Designing a minibinder against a GntR family regulator

The surface this binder covers takes in a loop near the start of the target's chain, parts of several helices and a short turn between two of them. It mixes hydrophobic side chains with positive charges and exposed backbone. The target is a GntR family transcriptional regulator from Erysipelotrichaceae, possibly just one domain of it, and the binder has 65 residues.

Target sequence: MKILISNYSSLPIYEQIREQIKEAILKGEIEPGSMLPSIRVLASQCKVGVITVKRAYEELEKEGLIFNRQGKGCFVKEINQEEVIKLYEQQLKEQIKELCRFCKEHAISETRMLALIEECKEEE

Starting binder: GEEYDEQEYAPDDWLDSDSPADFAQFLVNELHDARTNDDPALRRFIRRALPRIARRYLRRRAARQ

Modelled complex:
Amino acid sequence: MKILISNYSSLPIYEQIREQIKEAILKGEIEPGSMLPSIRVLASQCKVGVITVKRAYEELEKEGLIFNRQGKGCFVKEINQEEVIKLYEQQLKEQIKELCRFCKEHAISETRMLALIEECKEEE
Amino acid sequence: GEEYDEQEYAPDDWLDSDSPADFAQFLVNELHDARTNDDPALRRFIRRALPRIARRYLRRRAARQ
């Protein structure tokens, strides 16, 4: 697992870590049931504060992607195909919320937004 | 927001393992977080703590040599 911190991003560092671990889990790049690095190990590897990694792991646990086993470490949750689809749908929902916000800010109507979506589907 | 503890944030034994280059990268990353993090209390804490942490690192490094 390789985490790349960008100091040119507008995202807080914990969010950058959270997103990269989440994507690695959902793509199968991190095996279900495997152990993640300890908070201190990952903080050292990324050159960030321990609290930053703790926050990222807490968010991943809230999302149901990892779990903490007291005294044993943090582990990737075994997730069936239906659960993976549901997590991707949540991610899509957040992207749609950002799209809707952009449209409101720039006075793009709902009708026009839907028309643009149909145009983009044709370009596949 | 949470109250932040400087020793929990950057423990001495953790700092002792950093080369100067690794510590410099840590400072760069945390300065970014002081600008971008969504927790204003954490941003203020980082800005106040980093100079103290840097002095703590240098003092401890000098004592090891």

Every structure and outcome here is a computer prediction, not a laboratory measurement. Each design makes one replacement in the baseline, the best binder so far, and is compared with it.

Problem: Would W14S, in the binder's first helix, make a stronger or a weaker candidate?

Solution: Weaker, the prediction says. W14 rests against the target's A43, S44 and V48, and with serine the binder has no reliable modelled placement. A small, polar side chain probably cannot cover this largely nonpolar patch.

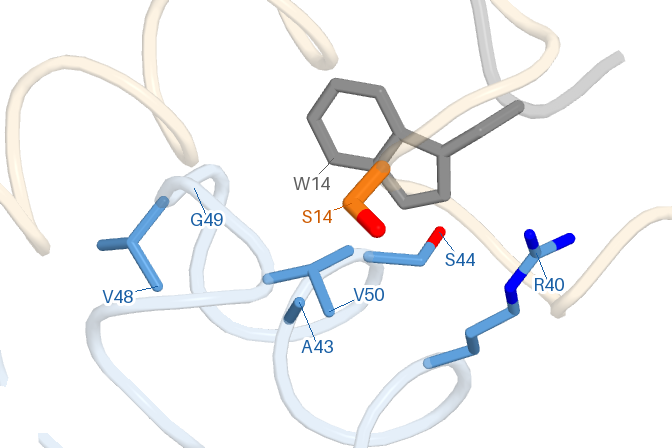
W14S overlaid on the baseline pose near target A43, S44 and V48, with the old side chain gray, the new one orange and target residues blue. Only one of the repeated predictions is pictured each time, with dashes for its possible hydrogen bonds; some don't hold up in repeat predictions, and the text doesn't count them.

Problem: Does W14M hurt or help binding?

Solution: It is predicted to help. Methionine gives up tryptophan's contacts and lies against target K47. Binder P11 and V28 pick up target V50 and N7 respectively, while the salt bridges from binder D13 to target R40 and binder D22 to target K47 disappear. A flexible hydrophobic chain may let the binder settle better while keeping bulk that serine lacks. W14M joins the baseline.

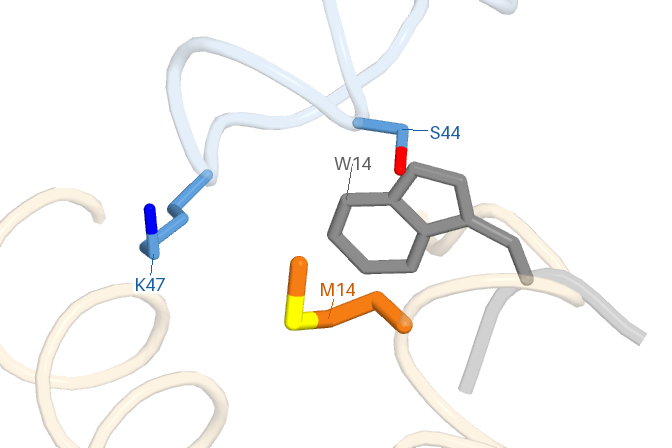
W14M near target S44 and K47, with the old binder overlaid on the new pose.

Problem: What is D38A, in the loop after the binder's second helix, likely to do to binding?

Solution: Diminish it, by prediction. D38 hydrogen bonds to target Y14 and forms a salt bridge with target R55. Alanine can do neither, which may be why no dependable pose emerges.

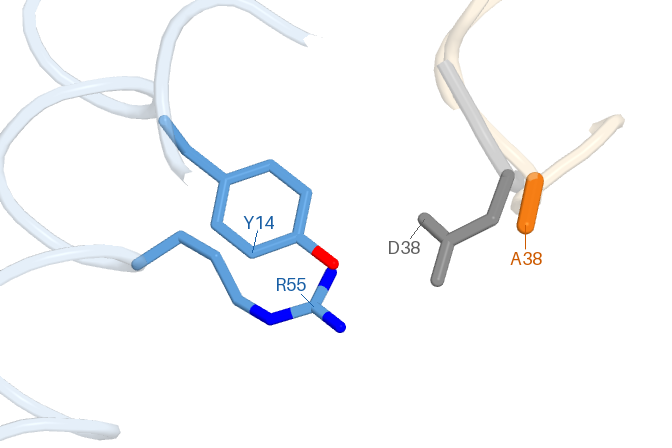
D38A beside target Y14 and R55.

Problem: Does N37H, in the same loop, cost us any binding?

Solution: No, predicted binding holds. Asparagine only grazes target P12 and Y14, whereas histidine sits against Y14, and binder D22 regains its salt bridge to target K47. The added contacts bring no clear advantage, so the baseline keeps N37.

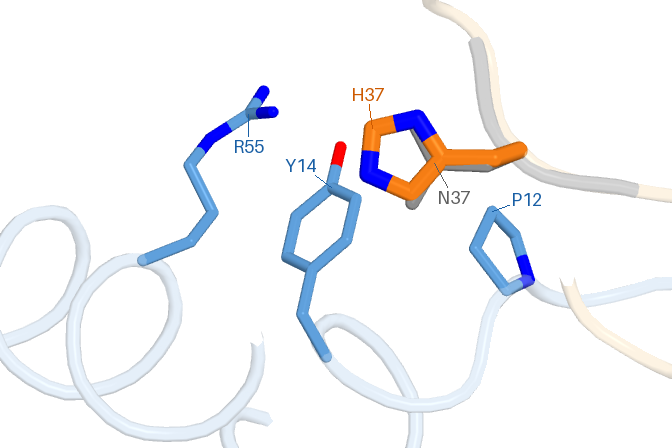
N37H near target P12, Y14 and R55.

Problem: Does F26E, in the second helix, leave the target bound more firmly?

Solution: No, far less firmly in the prediction. F26 lies against target K47 and V48, and the glutamate variant has no convincing pose. An acid near lysine sounds attractive, but the ring probably serves to cover valine and the hydrocarbon stem of lysine, where a charge would be costly to bury.

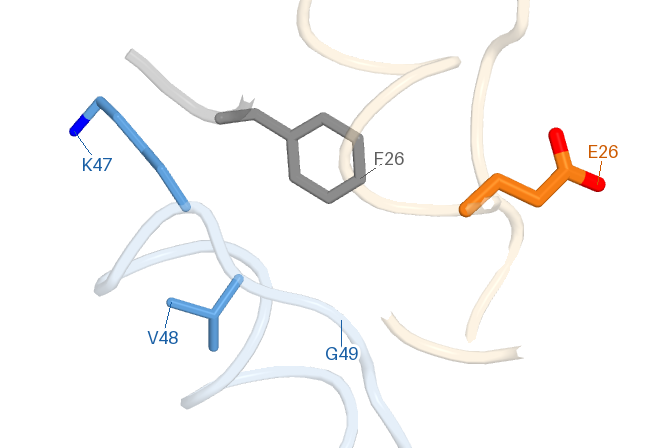
F26E overlaid on the baseline pose beside target K47, V48 and G49.

Problem: Would H32T, further along that helix, be a stronger or a weaker candidate?

Solution: Neither; it is predicted to be equivalent. Histidine hydrogen bonds to the backbone of target N7, S9 and L11. Threonine keeps a hydrogen bond to N7 and, like histidine, nestles against target N7 and I13, which seems to suffice. H32 stays.

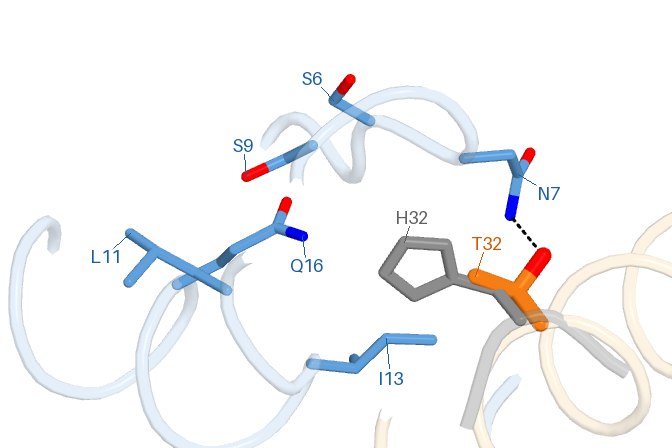
H32T among target N7, S9, L11 and I13.

Problem: Does the neighbouring replacement D33A hurt or help?

Solution: It hurts predicted binding. D33 sits against target I13 and hydrogen bonds to its backbone, while alanine scarcely reaches it. Hydrogen bonds from binder H32 to the target's N7 backbone and from binder D38 to target Y14 also go, suggesting that the aspartate steadies this whole stretch.

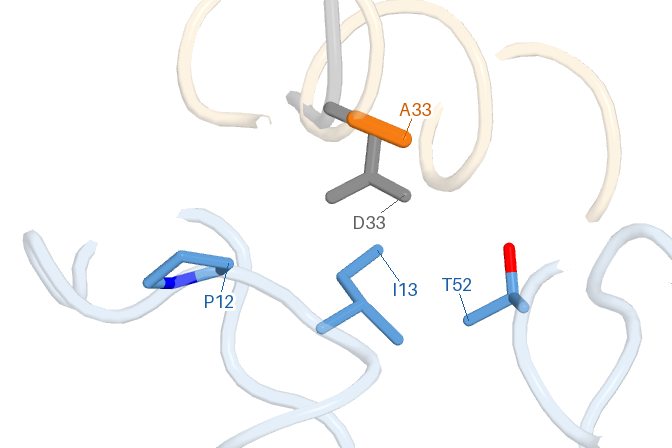
D33A near target P12, I13 and T52.

Problem: What is N29T, in the middle of the second helix, likely to do?

Solution: Sharply diminish binding, the model suggests. N29 hydrogen bonds to target N7 and the backbone of target C46 and K47, while fitting against I13 and V48. With threonine, the binder's position becomes uncertain. A shorter, branched side chain presumably cannot match an amide that both donates and accepts hydrogen bonds.

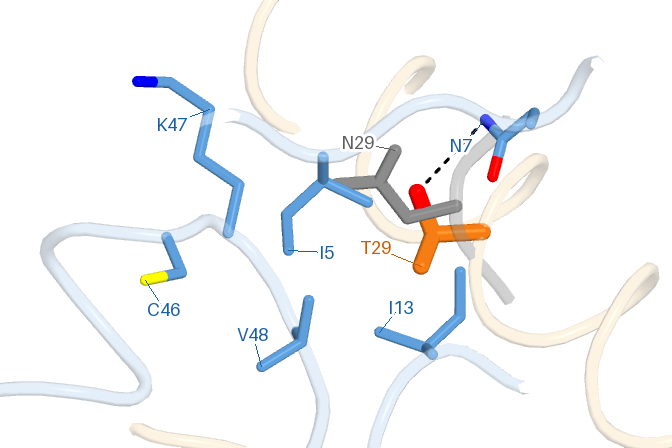
N29T among target N7, I13, C46, K47 and V48.

Problem: Does T36E, at the end of that helix, cost us anything?

Solution: No cost is predicted, and no gain. Contact shifts from target P12 to S10, and binder H32 loses its hydrogen bond to the target's S9 backbone. This edge seems tolerant, and T36 remains.

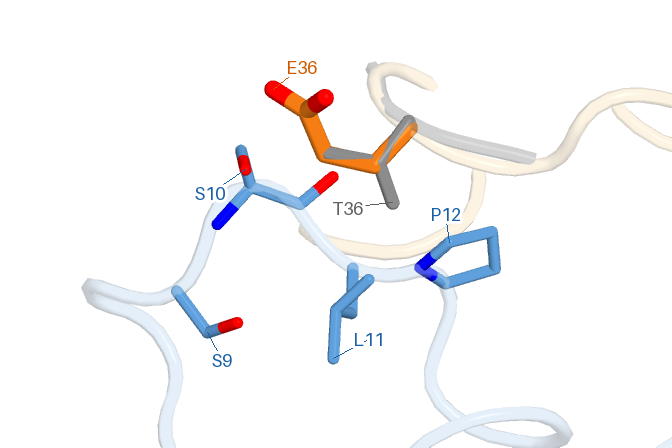
T36E near target S9, S10, L11 and P12.

Problem: Does the loop replacement D38W give a firmer hold on the target?

Solution: No, a looser one is predicted. Tryptophan takes away the carboxylate that engages target Y14 and R55, and the pose is again unreliable. With small and large replacements both faring worse, the acid itself looks important.

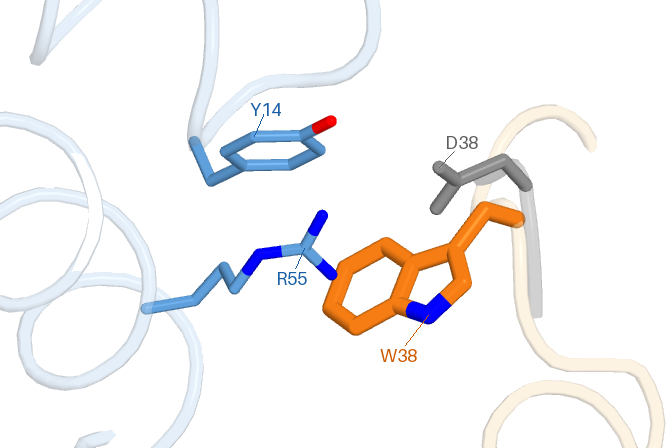
D38W beside target Y14 and R55.

Problem: Would D5E, in the binder's opening loop, be stronger or weaker?

Solution: Neither, by prediction. Neither acid makes lasting contact with the target, so the extra length has nothing obvious to offer. D5 stays.

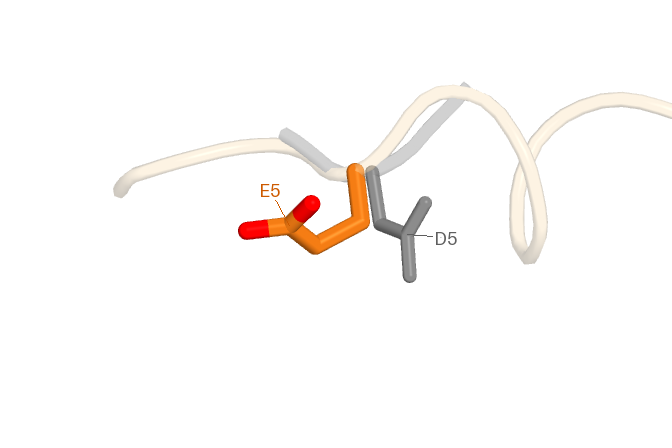
D5E, with no target residue close enough to draw.

Problem: Does D18Y, in the loop between the binder's first two helices, hurt or help?

Solution: It helps greatly in the prediction. Aspartate has no stable target contact, but tyrosine lies against target S44 and K47 and hydrogen bonds to the S44 backbone. Binder M14 moves from target K47 to A43, binder P11 meets target R40, and binder D13 recovers its salt bridge to R40. The ring appears to extend the interface and help seat the first helix. D18Y joins W14M in the baseline.

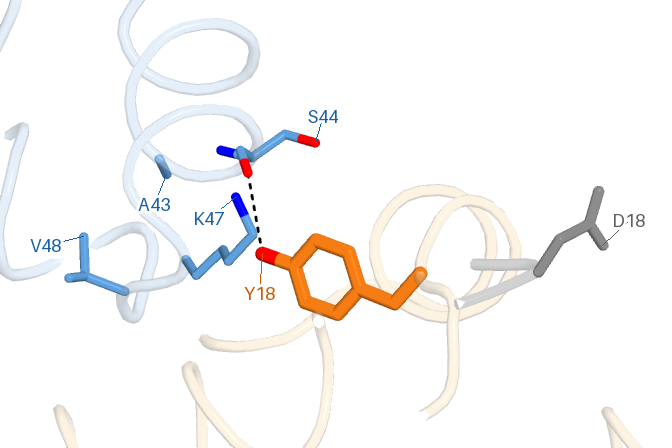
D18Y near target A43, S44, K47 and V48, with the old binder overlaid on the new pose.

Problem: What is Q7E, in the opening loop, likely to do to binding?

Solution: Likely nothing, says the model. Neither side chain engages the target consistently, so the new charge seems to lack a partner. Q7 is kept.

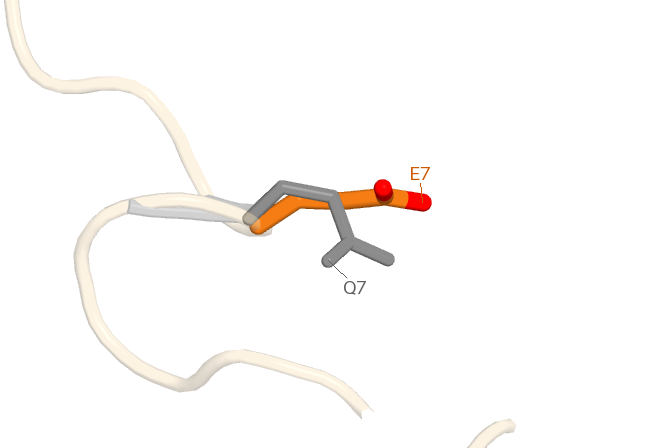
Q7E, with no target residue close enough to draw.

Problem: Does Y18N cost us any binding?

Solution: Yes, a large loss is predicted. Asparagine, like the original aspartate, makes no persistent contact. Binder M14 returns to target K47, and binder P11 and D13 let go of target R40; new contacts elsewhere do not compensate. This suggests that tyrosine's benefit comes from its size and ring, beyond simply removing a charge.

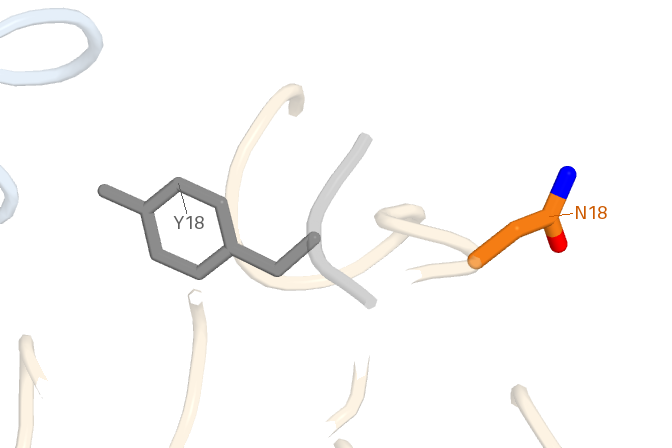
Y18N, with the old binder overlaid on the new pose and no target residue close enough to draw.

Problem: Does F26D leave the target more firmly bound?

Solution: No, predicted binding is much weaker. Without the ring against target K47 and V48, there is no trustworthy pose. Aspartate fares like glutamate, reinforcing the inference that this spot needs nonpolar cover.

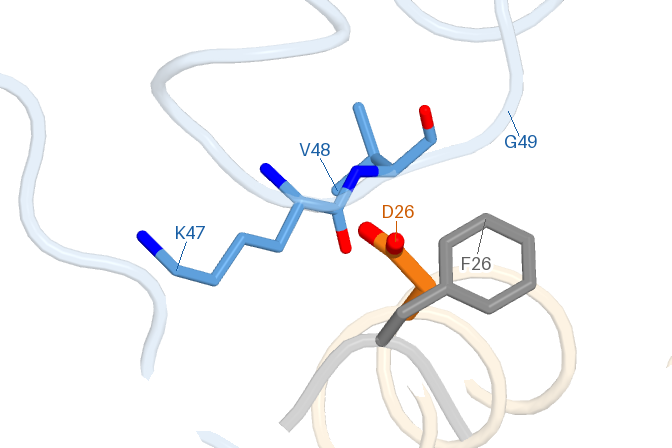
F26D overlaid on the baseline pose beside target K47, V48 and G49.

Problem: Would A10V, just before the first helix, be a stronger or a weaker candidate?

Solution: Stronger, according to the prediction. Neither residue stays in touch with the target. Binder Y18 even loses its hydrogen bond to the target's S44 backbone, and binder E30 and L42 lose their packing against target V48 and I51 respectively. The contacts do not explain the gain. A10V enters the baseline.

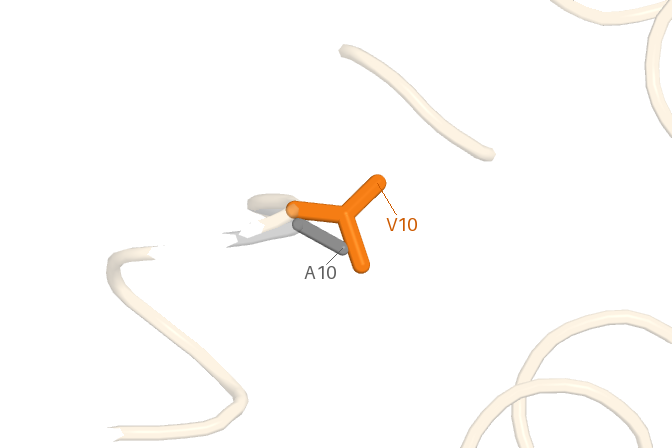
A10V, with no target residue close enough to draw.

Problem: Does E30D, in the second helix, hurt or help?

Solution: Neither, as modelled. Glutamate hydrogen bonds to the backbone of target G49, which the shorter aspartate only brushes. Gains elsewhere, including a hydrogen bond from binder D33 to target T52, may offset that loss. E30 stays.

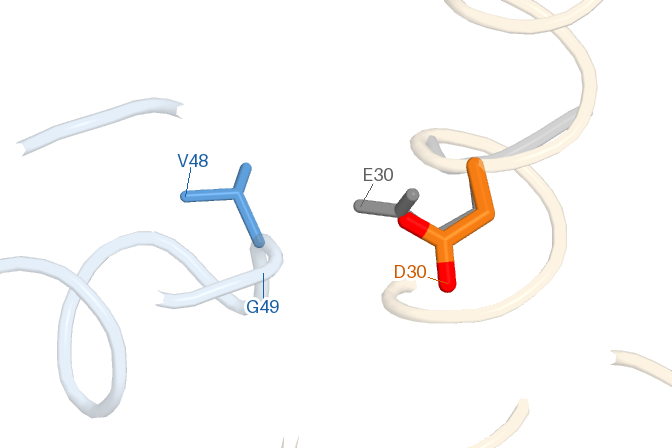
E30D beside target V48 and G49.

Problem: What is F26Y likely to do to binding?

Solution: Little or nothing is expected. Tyrosine covers target K47 and V48 as phenylalanine does, and binder Y18 regains its hydrogen bond to the target's S44 backbone. Unlike the acids, it preserves the ring, which seems to be what matters. The baseline keeps F26.

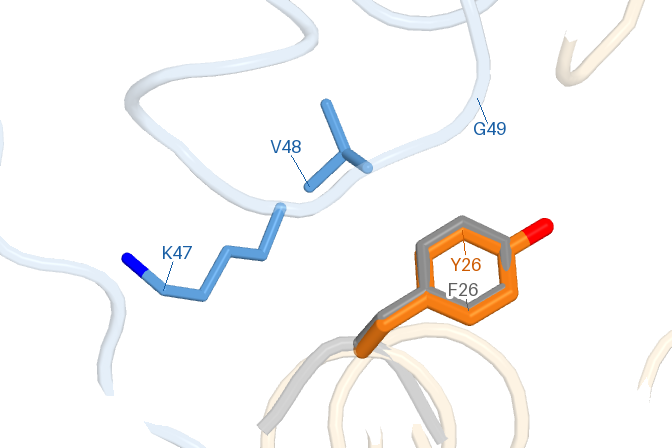
F26Y beside target K47, V48 and G49.

Problem: Does V28N, in the second helix, cost us anything?

Solution: No, computed binding holds. Valine leans on target N7 and asparagine hardly meets it, so this contact appears dispensable. V28 stays.

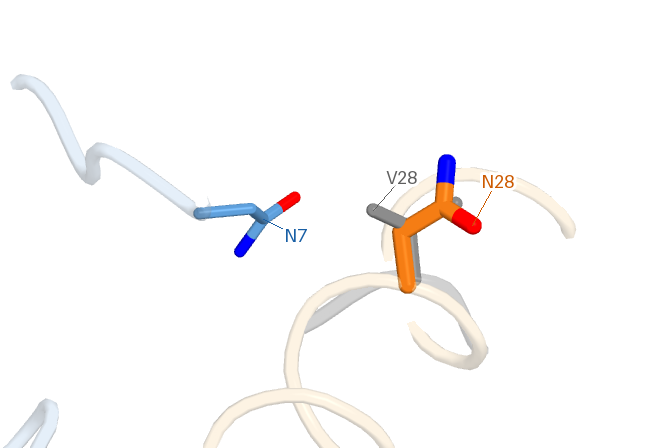
V28N near target N7.

The best design overall is A10V/W14M/D18Y. It is predicted to bind far better than the starting binder, with a confidently modelled interface.

Final binder: GEEYDEQEYVPDDMLDSYSPADFAQFLVNELHDARTNDDPALRRFIRRALPRIARRYLRRRAARQ

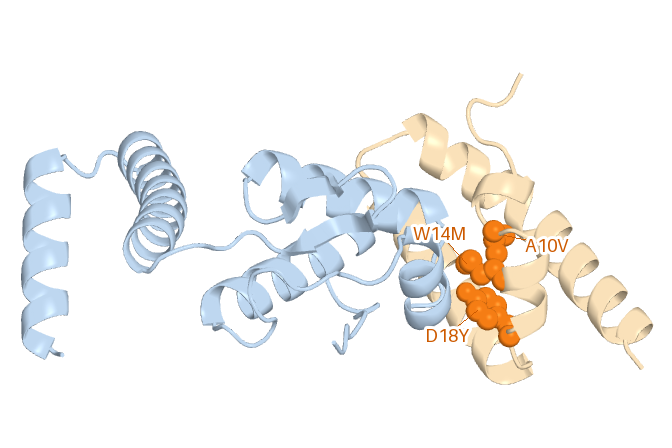
The whole final complex, with the target pale blue, the binder pale orange and the side chains that differ from the start as orange spheres.

The predictions favor a binder that covers the target's A43, S44, K47 and V48 with substantial, mostly nonpolar side chains: methionine at binder position 14, tyrosine at 18, and phenylalanine or tyrosine at 26. They also favor well-placed polar groups: binder N29 reaching target N7 and the C46 and K47 backbone, binder D33 meeting the target's I13 backbone, and binder D38 engaging target Y14 and R55. Valine is preferred to alanine at binder position 10, for reasons that remain unclear.

Binder positions 5, 7, 28, 30, 32, 36 and 37 each tolerate the one replacement tried. What the predictions advise against is a small polar residue at binder position 14 or 18, an acid at 26 despite the nearby target lysine, threonine at 29, and giving up the carboxylate at 33 or 38.